The target was NapD from Oceanospirillaceae, a chaperone for periplasmic nitrate reductase. The binding site lay across several β-strands and an acidic loop, and combined hydrophobic side chains with charged and polar groups. The binder was a nanobody (VHH).

Target sequence: MRSPEQYVDSLEGEYHISSVIVQFKQDVHCQVKSGINDIEGAEIRGVDDDQGKMVVVVEHETERGMVSIIDQLKAISGVVNVSLVYHQVDDEQD

Starting nanobody sequence: QVQLQESGGGLVQAGGSLRLSCAASGNTSSLLLMGWYRQAPGKEREFVAAIFRDGDSLYADSVKGRFTISRDNAKNTVYLQMNSLKPEDTAVYYCASLNKSYWGQGTQVTVSS

The two are predicted to dock like this:
């Protein structure tokens, strides 16, 4: 759940970005896409319907929030697997 | 800080072919997932293809069977071979790093009927 606009930043300066591959059952691809689009902090960046795979970028101010988004992705009916491709914490580039 | 530079765009007749290149420079060791997007005038940017460092690849339905994405990791370069081009493929094509959200400046592809 995204916090209200008055809580806009982590005071620690961290920001979590993950790229994941979502494998899904092809016969429910529209339902899976809709389910992902309803999750704040997740964005579909590419879809291959024939392979039943899509690239989803997950962003959140906290690690706990990012893990929650990934768990929500795993819980979507029709999702078979969610695999982490990359995880970046913004402050590790300072 | 990674720079992505596309090349290879141009004007081509329907049914023709073009090969786009995307050269990456700078701190490229973390470019795990690269891809191509395109944007036609008045339309939103759409996914075309993506390729992992190991060569595994994903394609949008609209280009499958006609476009092939590939990469040369030694040259830090990603390619998009576009065959059987159609007027609806006309767009600015952008190279992108999907895992870091870097984008190139775009290269124009125009397919005339």
């Amino acid at each position: 759940m995204r916090s209200p606009e008055q809580y806009v930043d982590s005071l620690e300066g961290e920001y979590h970005i993950s790229s994941v591959i979502v494998q899904f059952k092809q016969d429910v691809h529209c339902q899976v896409k809709s389910g992902i689009n309803d999750i704040e902090g997740a964005e579909i960046r590419g879809v291959d319907d024939d392979q039943g795979k899509m690239v989803v970028v997950v962003e959140h101010e906290t690690e706990r929030g990012m893990v929650s988004i990934i768990d929500q992705l795993k819980a979507i009916s029709g999702v078979v697997n969610v695999s982490l491709v990359y995880h970046q914490v913004d402050d590790e580039q300072d | 800080q990674v720079q992505l530079q596309e090349s290879g765009g141009g004007l081509v007749q329907a049914g023709g072919s073009l090969r786009l290149s995307c050269a990456a420079s700078g701190n490229t060791s973390s470019l795990l997932l690269m891809g191509w997007y395109r944007q036609a005038p008045g339309k939103e940017r759409e996914f075309v293809a993506a390729i992992f460092r190991d060569g595994d690849s994903l394609y949008a339905d609209s280009v499958k069977g006609r476009f092939t994405i590939s990469r040369d990791n030694a040259k830090n370069t990603v390619y998009l071979q576009m065959n059987s081009l159609k007027p609806e493929d006309t767009a600015v094509y952008y190279c992108a790093s999907l895992n870091k959200s870097y984008w190139g400046q775009g290269t124009q592809v125009t397919v005339s009927s």

All structures and binding effects described here were computed rather than measured. Residues are numbered sequentially along each chain, not by an antibody scheme. Each design was compared with its parent, the best design up to that point, and mutations were carried forward only where stated.

L33H, in CDR1, was strongly disfavored by the calculation. The leucine had rested against target V55, whereas the histidine variant could not be placed reliably on the target. A polar ring was probably a poor substitute for an aliphatic side chain on this hydrophobic surface.

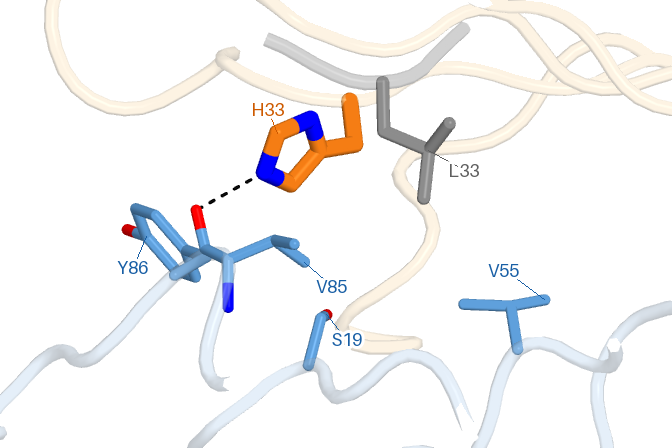
L33H near target S19, V55, V85 and Y86, with the old side chain in gray, the new one in orange and target residues in blue. The close-ups each come from a single predicted structure, whose polar contacts are dashed; the discussion ignores those that don't recur across predictions.

With F52L and L58F together in CDR2, predicted binding was essentially unchanged. The smaller L52 kept target V85 but lost I21, while F58 added target I21, M54 and V55 to the leucine's contacts with D48 and K53. Moving the ring from one position to the other may have had offsetting effects.

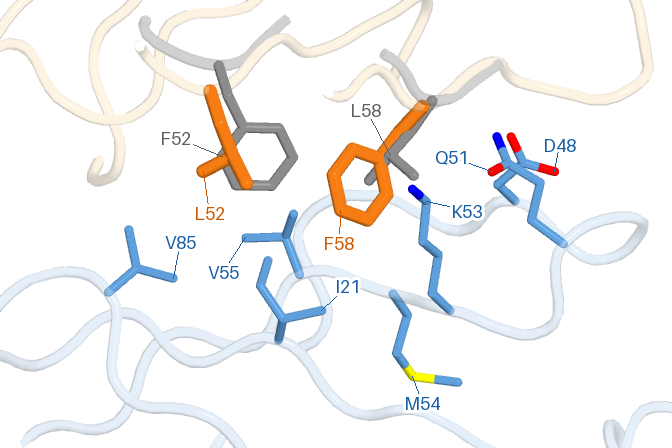
F52L and L58F with target I21, D48, K53, M54, V55 and V85.

The combination of L32Y in CDR1 and L98I in CDR3 was predicted to improve binding, and this design became the parent. Y32 lay against target Y86 as the leucine had, now pairing two aromatic rings. Residue 98 left target V55 to pack against R45 and form a backbone hydrogen bond with it. Either change could have supplied the gain.

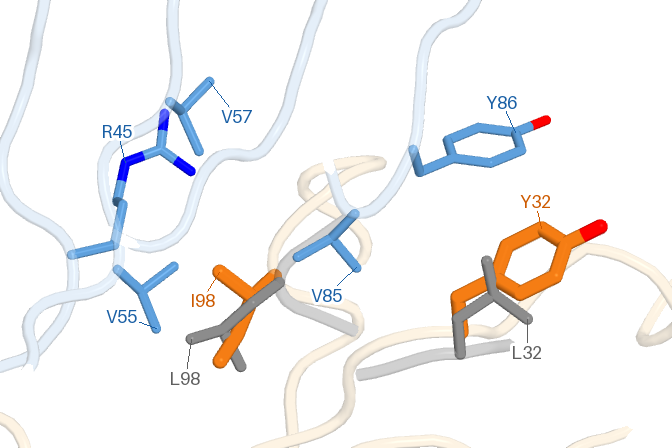
L32Y and L98I with target R45, V55, V57, V85 and Y86.

A design carrying L33I in CDR1 was predicted to bind more tightly, and the mutation was kept alongside Y32 and I98. Residue 33 moved its contact from target V55 to V85, and binder F52 picked up V55, although framework Y37 stopped packing against target R45. The β-branched isomer appeared to fit the hydrophobic surface better at no cost in size.

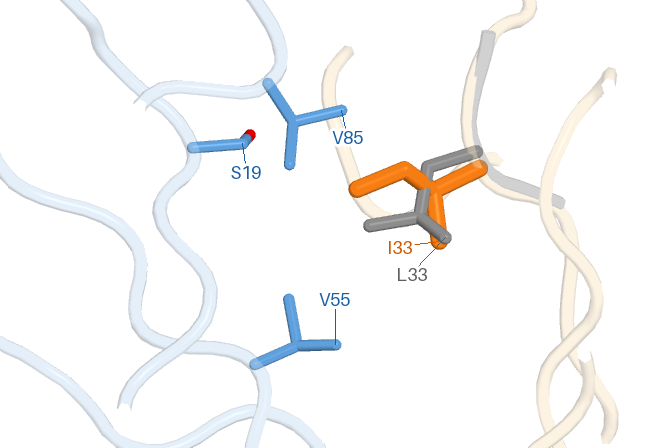
L33I with target S19, V55 and V85.

S30Y, also in CDR1, left predicted binding about where it was. Serine and tyrosine both touched target Y86, so the larger side chain brought no new partner.

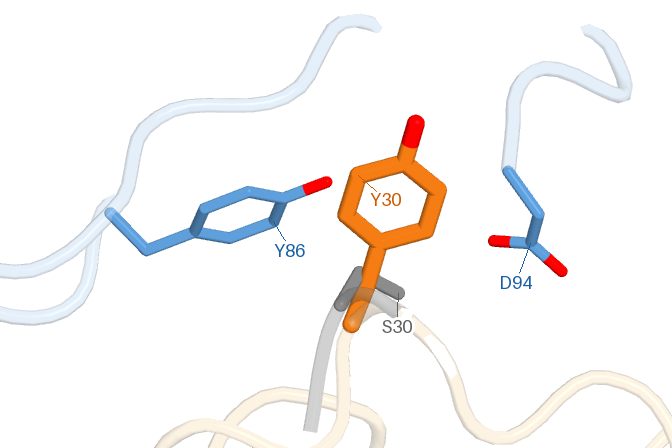
S30Y with target Y86 and D94.

The reversion I33L, combined with N99L in CDR3, was predicted to impair binding severely. N99 had only grazed the target, whereas L99 packed against I17, S18, S19, V57 and Y86. Binder L58 also reached target V55, and binder K100 formed a salt bridge with target D90. However, residue 33 lost its packing on V85, and binder F52 lost V55. Undoing the favorable isoleucine probably explained part of the decline, though the two mutations' shares were not resolved.

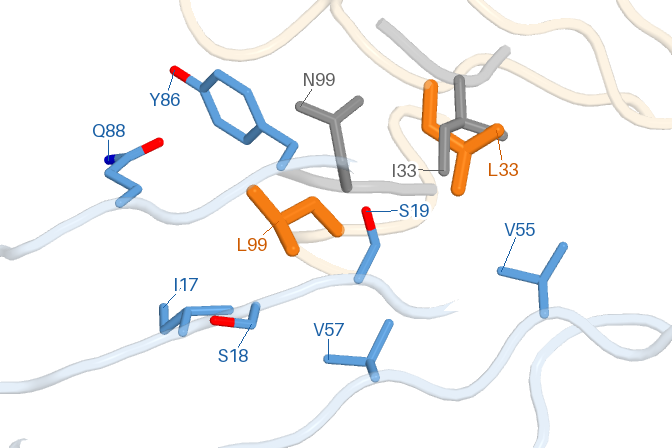
I33L and N99L with target I17, S18, S19, V55, V57 and Y86.

Predicted binding was reduced by F52Y in CDR2 together with S101G in CDR3. Y52 retained target I21 and V55 but not V85, and glycine gave up the serine's hydrogen bond to target R45. A hydroxyl beside hydrophobic residues, the missing bond or a more flexible CDR3 could each have contributed.

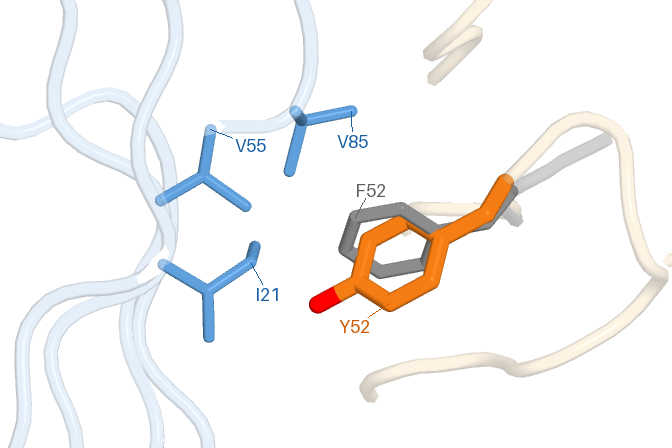
F52Y with target I21, V55 and V85.

I33Y was predicted to diminish binding sharply. The isoleucine had sat on target V85, and with tyrosine no dependable binding geometry emerged. Taken with the histidine result, this suggested that the position had little room for a ring.

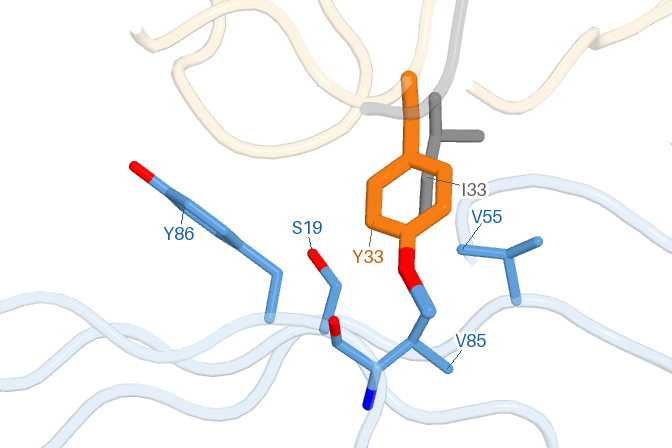
I33Y with target S19, V55, V85 and Y86.

The calculation strongly disfavored L58F paired with the reversion I98L. L98 preserved both the packing and the backbone hydrogen bond with target R45. F58 kept target D48, K53 and M54 and added I21 and V55. These contacts did not account for the loss.

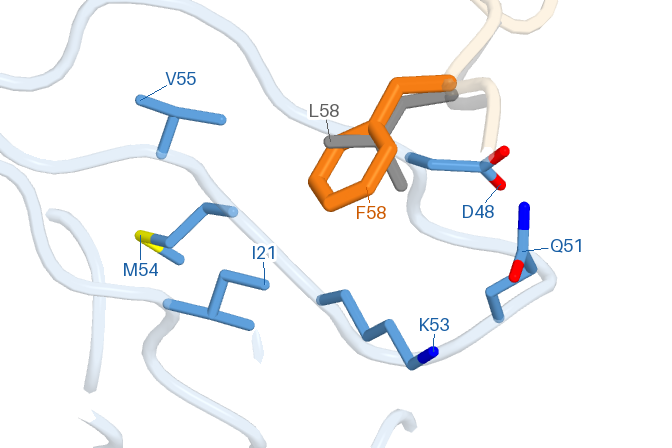
L58F with target I21, D48, Q51, K53, M54 and V55.

With L58F alone, the nanobody was predicted to bind far more weakly. The ring again extended to target I21 and V55, and this time the penalty could be assigned to it. Binder F52 already covered both residues, so two phenylalanines may have crowded one patch. That would fit the earlier tolerance of L58F alongside F52L, although that design also differed at positions 32, 33 and 98.

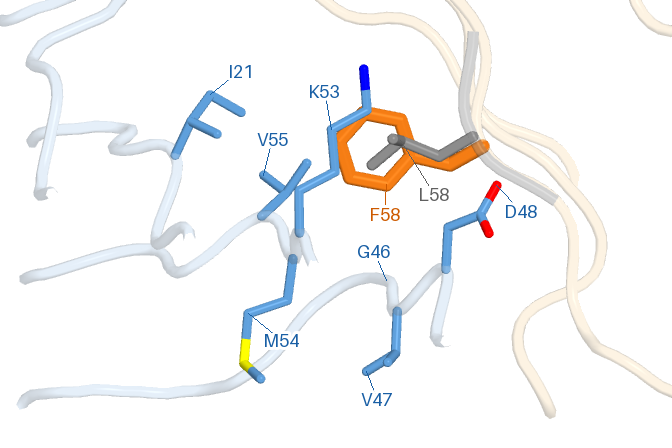
L58F with target I21, G46, V47, D48, K53, M54 and V55.

Combining L58F with its CDR2 neighbor Y59R greatly reduced predicted binding. R59 kept the backbone hydrogen bond to target D48 but gained no salt bridge with the acidic residues there. F58 made the same enlarged set of contacts, and binder I33 lost target V85. Because L58F was so costly by itself, the arginine's effect remained uncertain.

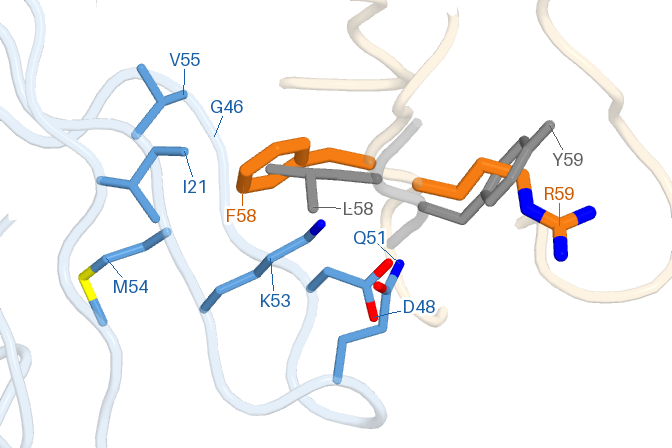
L58F and Y59R with target I21, D48, Q51, K53, M54 and V55.

L58F with N99F in CDR3 was heavily disfavored by the calculation. In the parent, L58 had lain against target D48, K53 and M54, and N99 had skimmed I17, S19, Y86 and Q88. The mutant complex was too uncertain for contacts to be assigned. Extra bulk at 99 may have compounded the cost of F58.

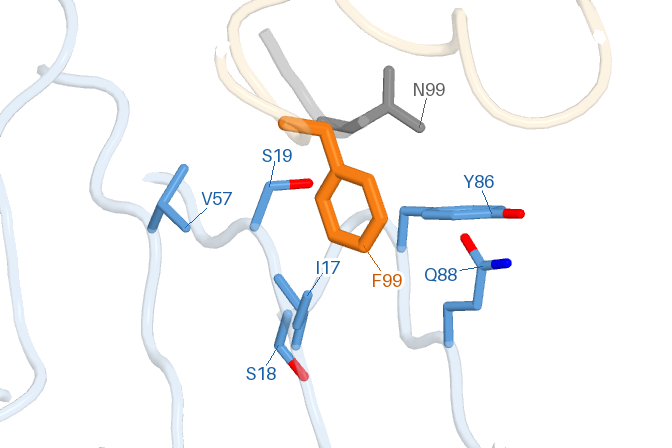
N99F with target I17, S18, S19, V57, Y86 and Q88.

Y32F in CDR1 and I98T in CDR3 were together predicted to impair binding. F32 still met target Y86, while T98 held the backbone hydrogen bond to target R45 but no longer packed against it. The smaller, more polar threonine may have covered the arginine's aliphatic stem less well, though a role for the lost tyrosine hydroxyl could not be excluded.

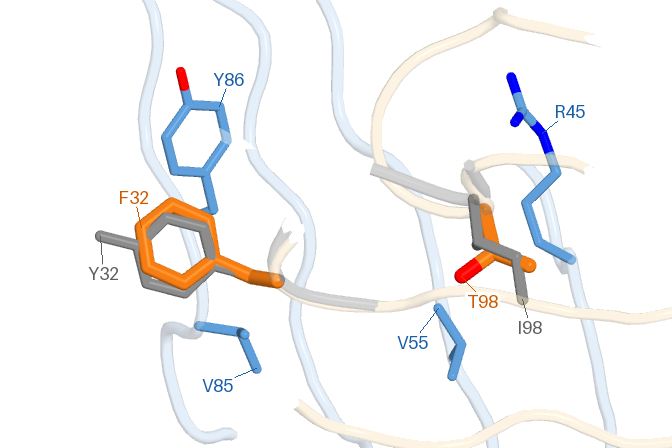
Y32F and I98T with target R45, V55, V85 and Y86, the old binder being superimposed on the new pose.

Predicted binding was about the same after S30W in CDR1. The serine had touched target Y86, whereas the tryptophan found no consistent partner. As with tyrosine, the result implied that this side chain mattered little.

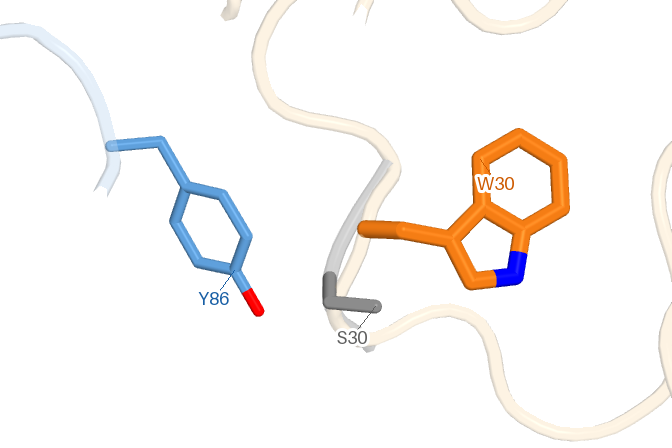
S30W with target Y86.

A design with Y59I in CDR2 and N99L in CDR3 was predicted to bind much more weakly. I59 maintained the backbone hydrogen bond to target D48, and L99 replaced the asparagine's glancing contacts with packing on target I17, S18, S19 and Y86, but the nanobody shifted on the target. Accommodating the leucine or losing the tyrosine ring may have disturbed the overall fit.

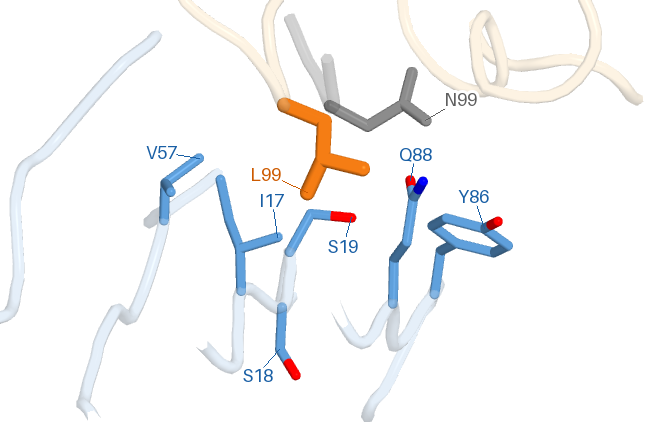
N99L with target I17, S18, S19, V57, Y86 and Q88.

F52L in CDR2 with S101L in CDR3 was predicted to boost binding, and both mutations were kept. L52 retained target I21 but released V85 and V55, the latter now reached by binder L58. L101 exchanged the serine's hydrogen bond for packing against target R45. Nearby, binder N99 gained a hydrogen bond to the backbone of target S19, and binder K100 settled against target I17. The gain may have come from a better seating of both loops, and could not be credited to either mutation alone.

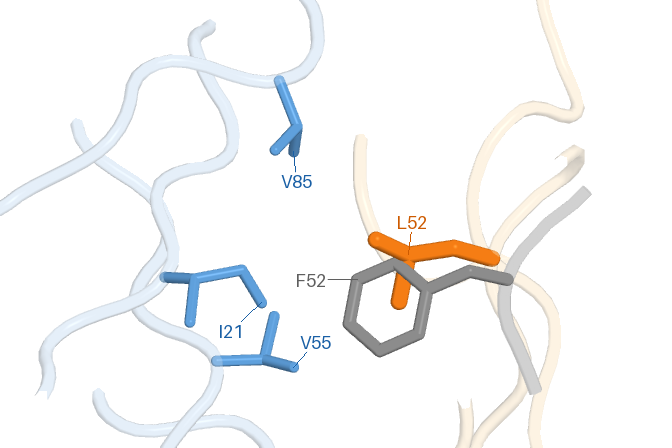
F52L with target I21, V55 and V85.

The best design overall thus carried L32Y, L33I, F52L, L98I and S101L. It was predicted to bind far more tightly than the starting nanobody, and its interface was modelled with confidence.

Final nanobody sequence: QVQLQESGGGLVQAGGSLRLSCAASGNTSSLYIMGWYRQAPGKEREFVAAILRDGDSLYADSVKGRFTISRDNAKNTVYLQMNSLKPEDTAVYYCASINKLYWGQGTQVTVSS

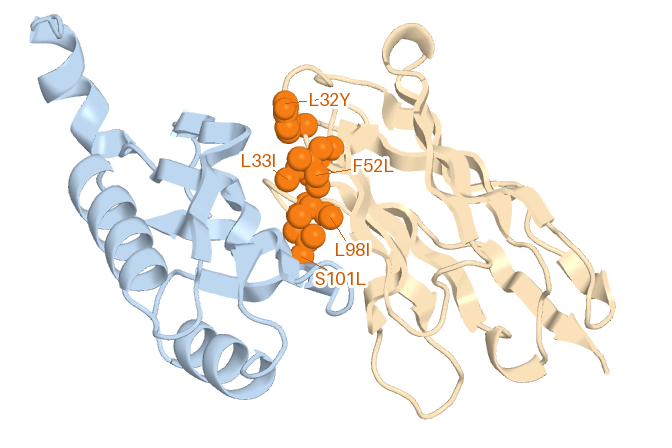
The whole final complex, with the target in pale blue, the binder in pale orange and side chains that differ from the start as orange spheres.

Overall, the predictions favored aliphatic side chains of moderate size over the target's hydrophobic strands, with binder I33 on V85, L52 on I21 and L58 on M54 and V55, flanked by the aromatic Y32 on V85 and Y86. Target R45 was best served by packing from I98 and L101, a backbone hydrogen bond from I98 and a hydrogen bond from framework Y37 to its main chain, while framework F47 covered target G46 and V47.

Polar contacts completed the modelled interface. Binder D56 paired with target K53, and binder K64 with target D48 and D50. Binder S57 and Y59 made backbone hydrogen bonds to Q51 and D48, respectively. In CDR3, K100 formed a salt bridge with target D90, and the small, polar N99 hydrogen-bonded to target S19 and Q88.

The predictions argued against rings at binder position 33 and against phenylalanine at 58 while F52 was present. Designs with larger hydrophobic residues at 99, threonine at 98, tyrosine at 52 or glycine at 101 were also disfavored, although none of these mutations was tested alone. Aromatic residues at 30 brought no benefit. On this surface, the calculation appeared to favor side chains that fitted alongside their neighbors over those that simply touched more of the target.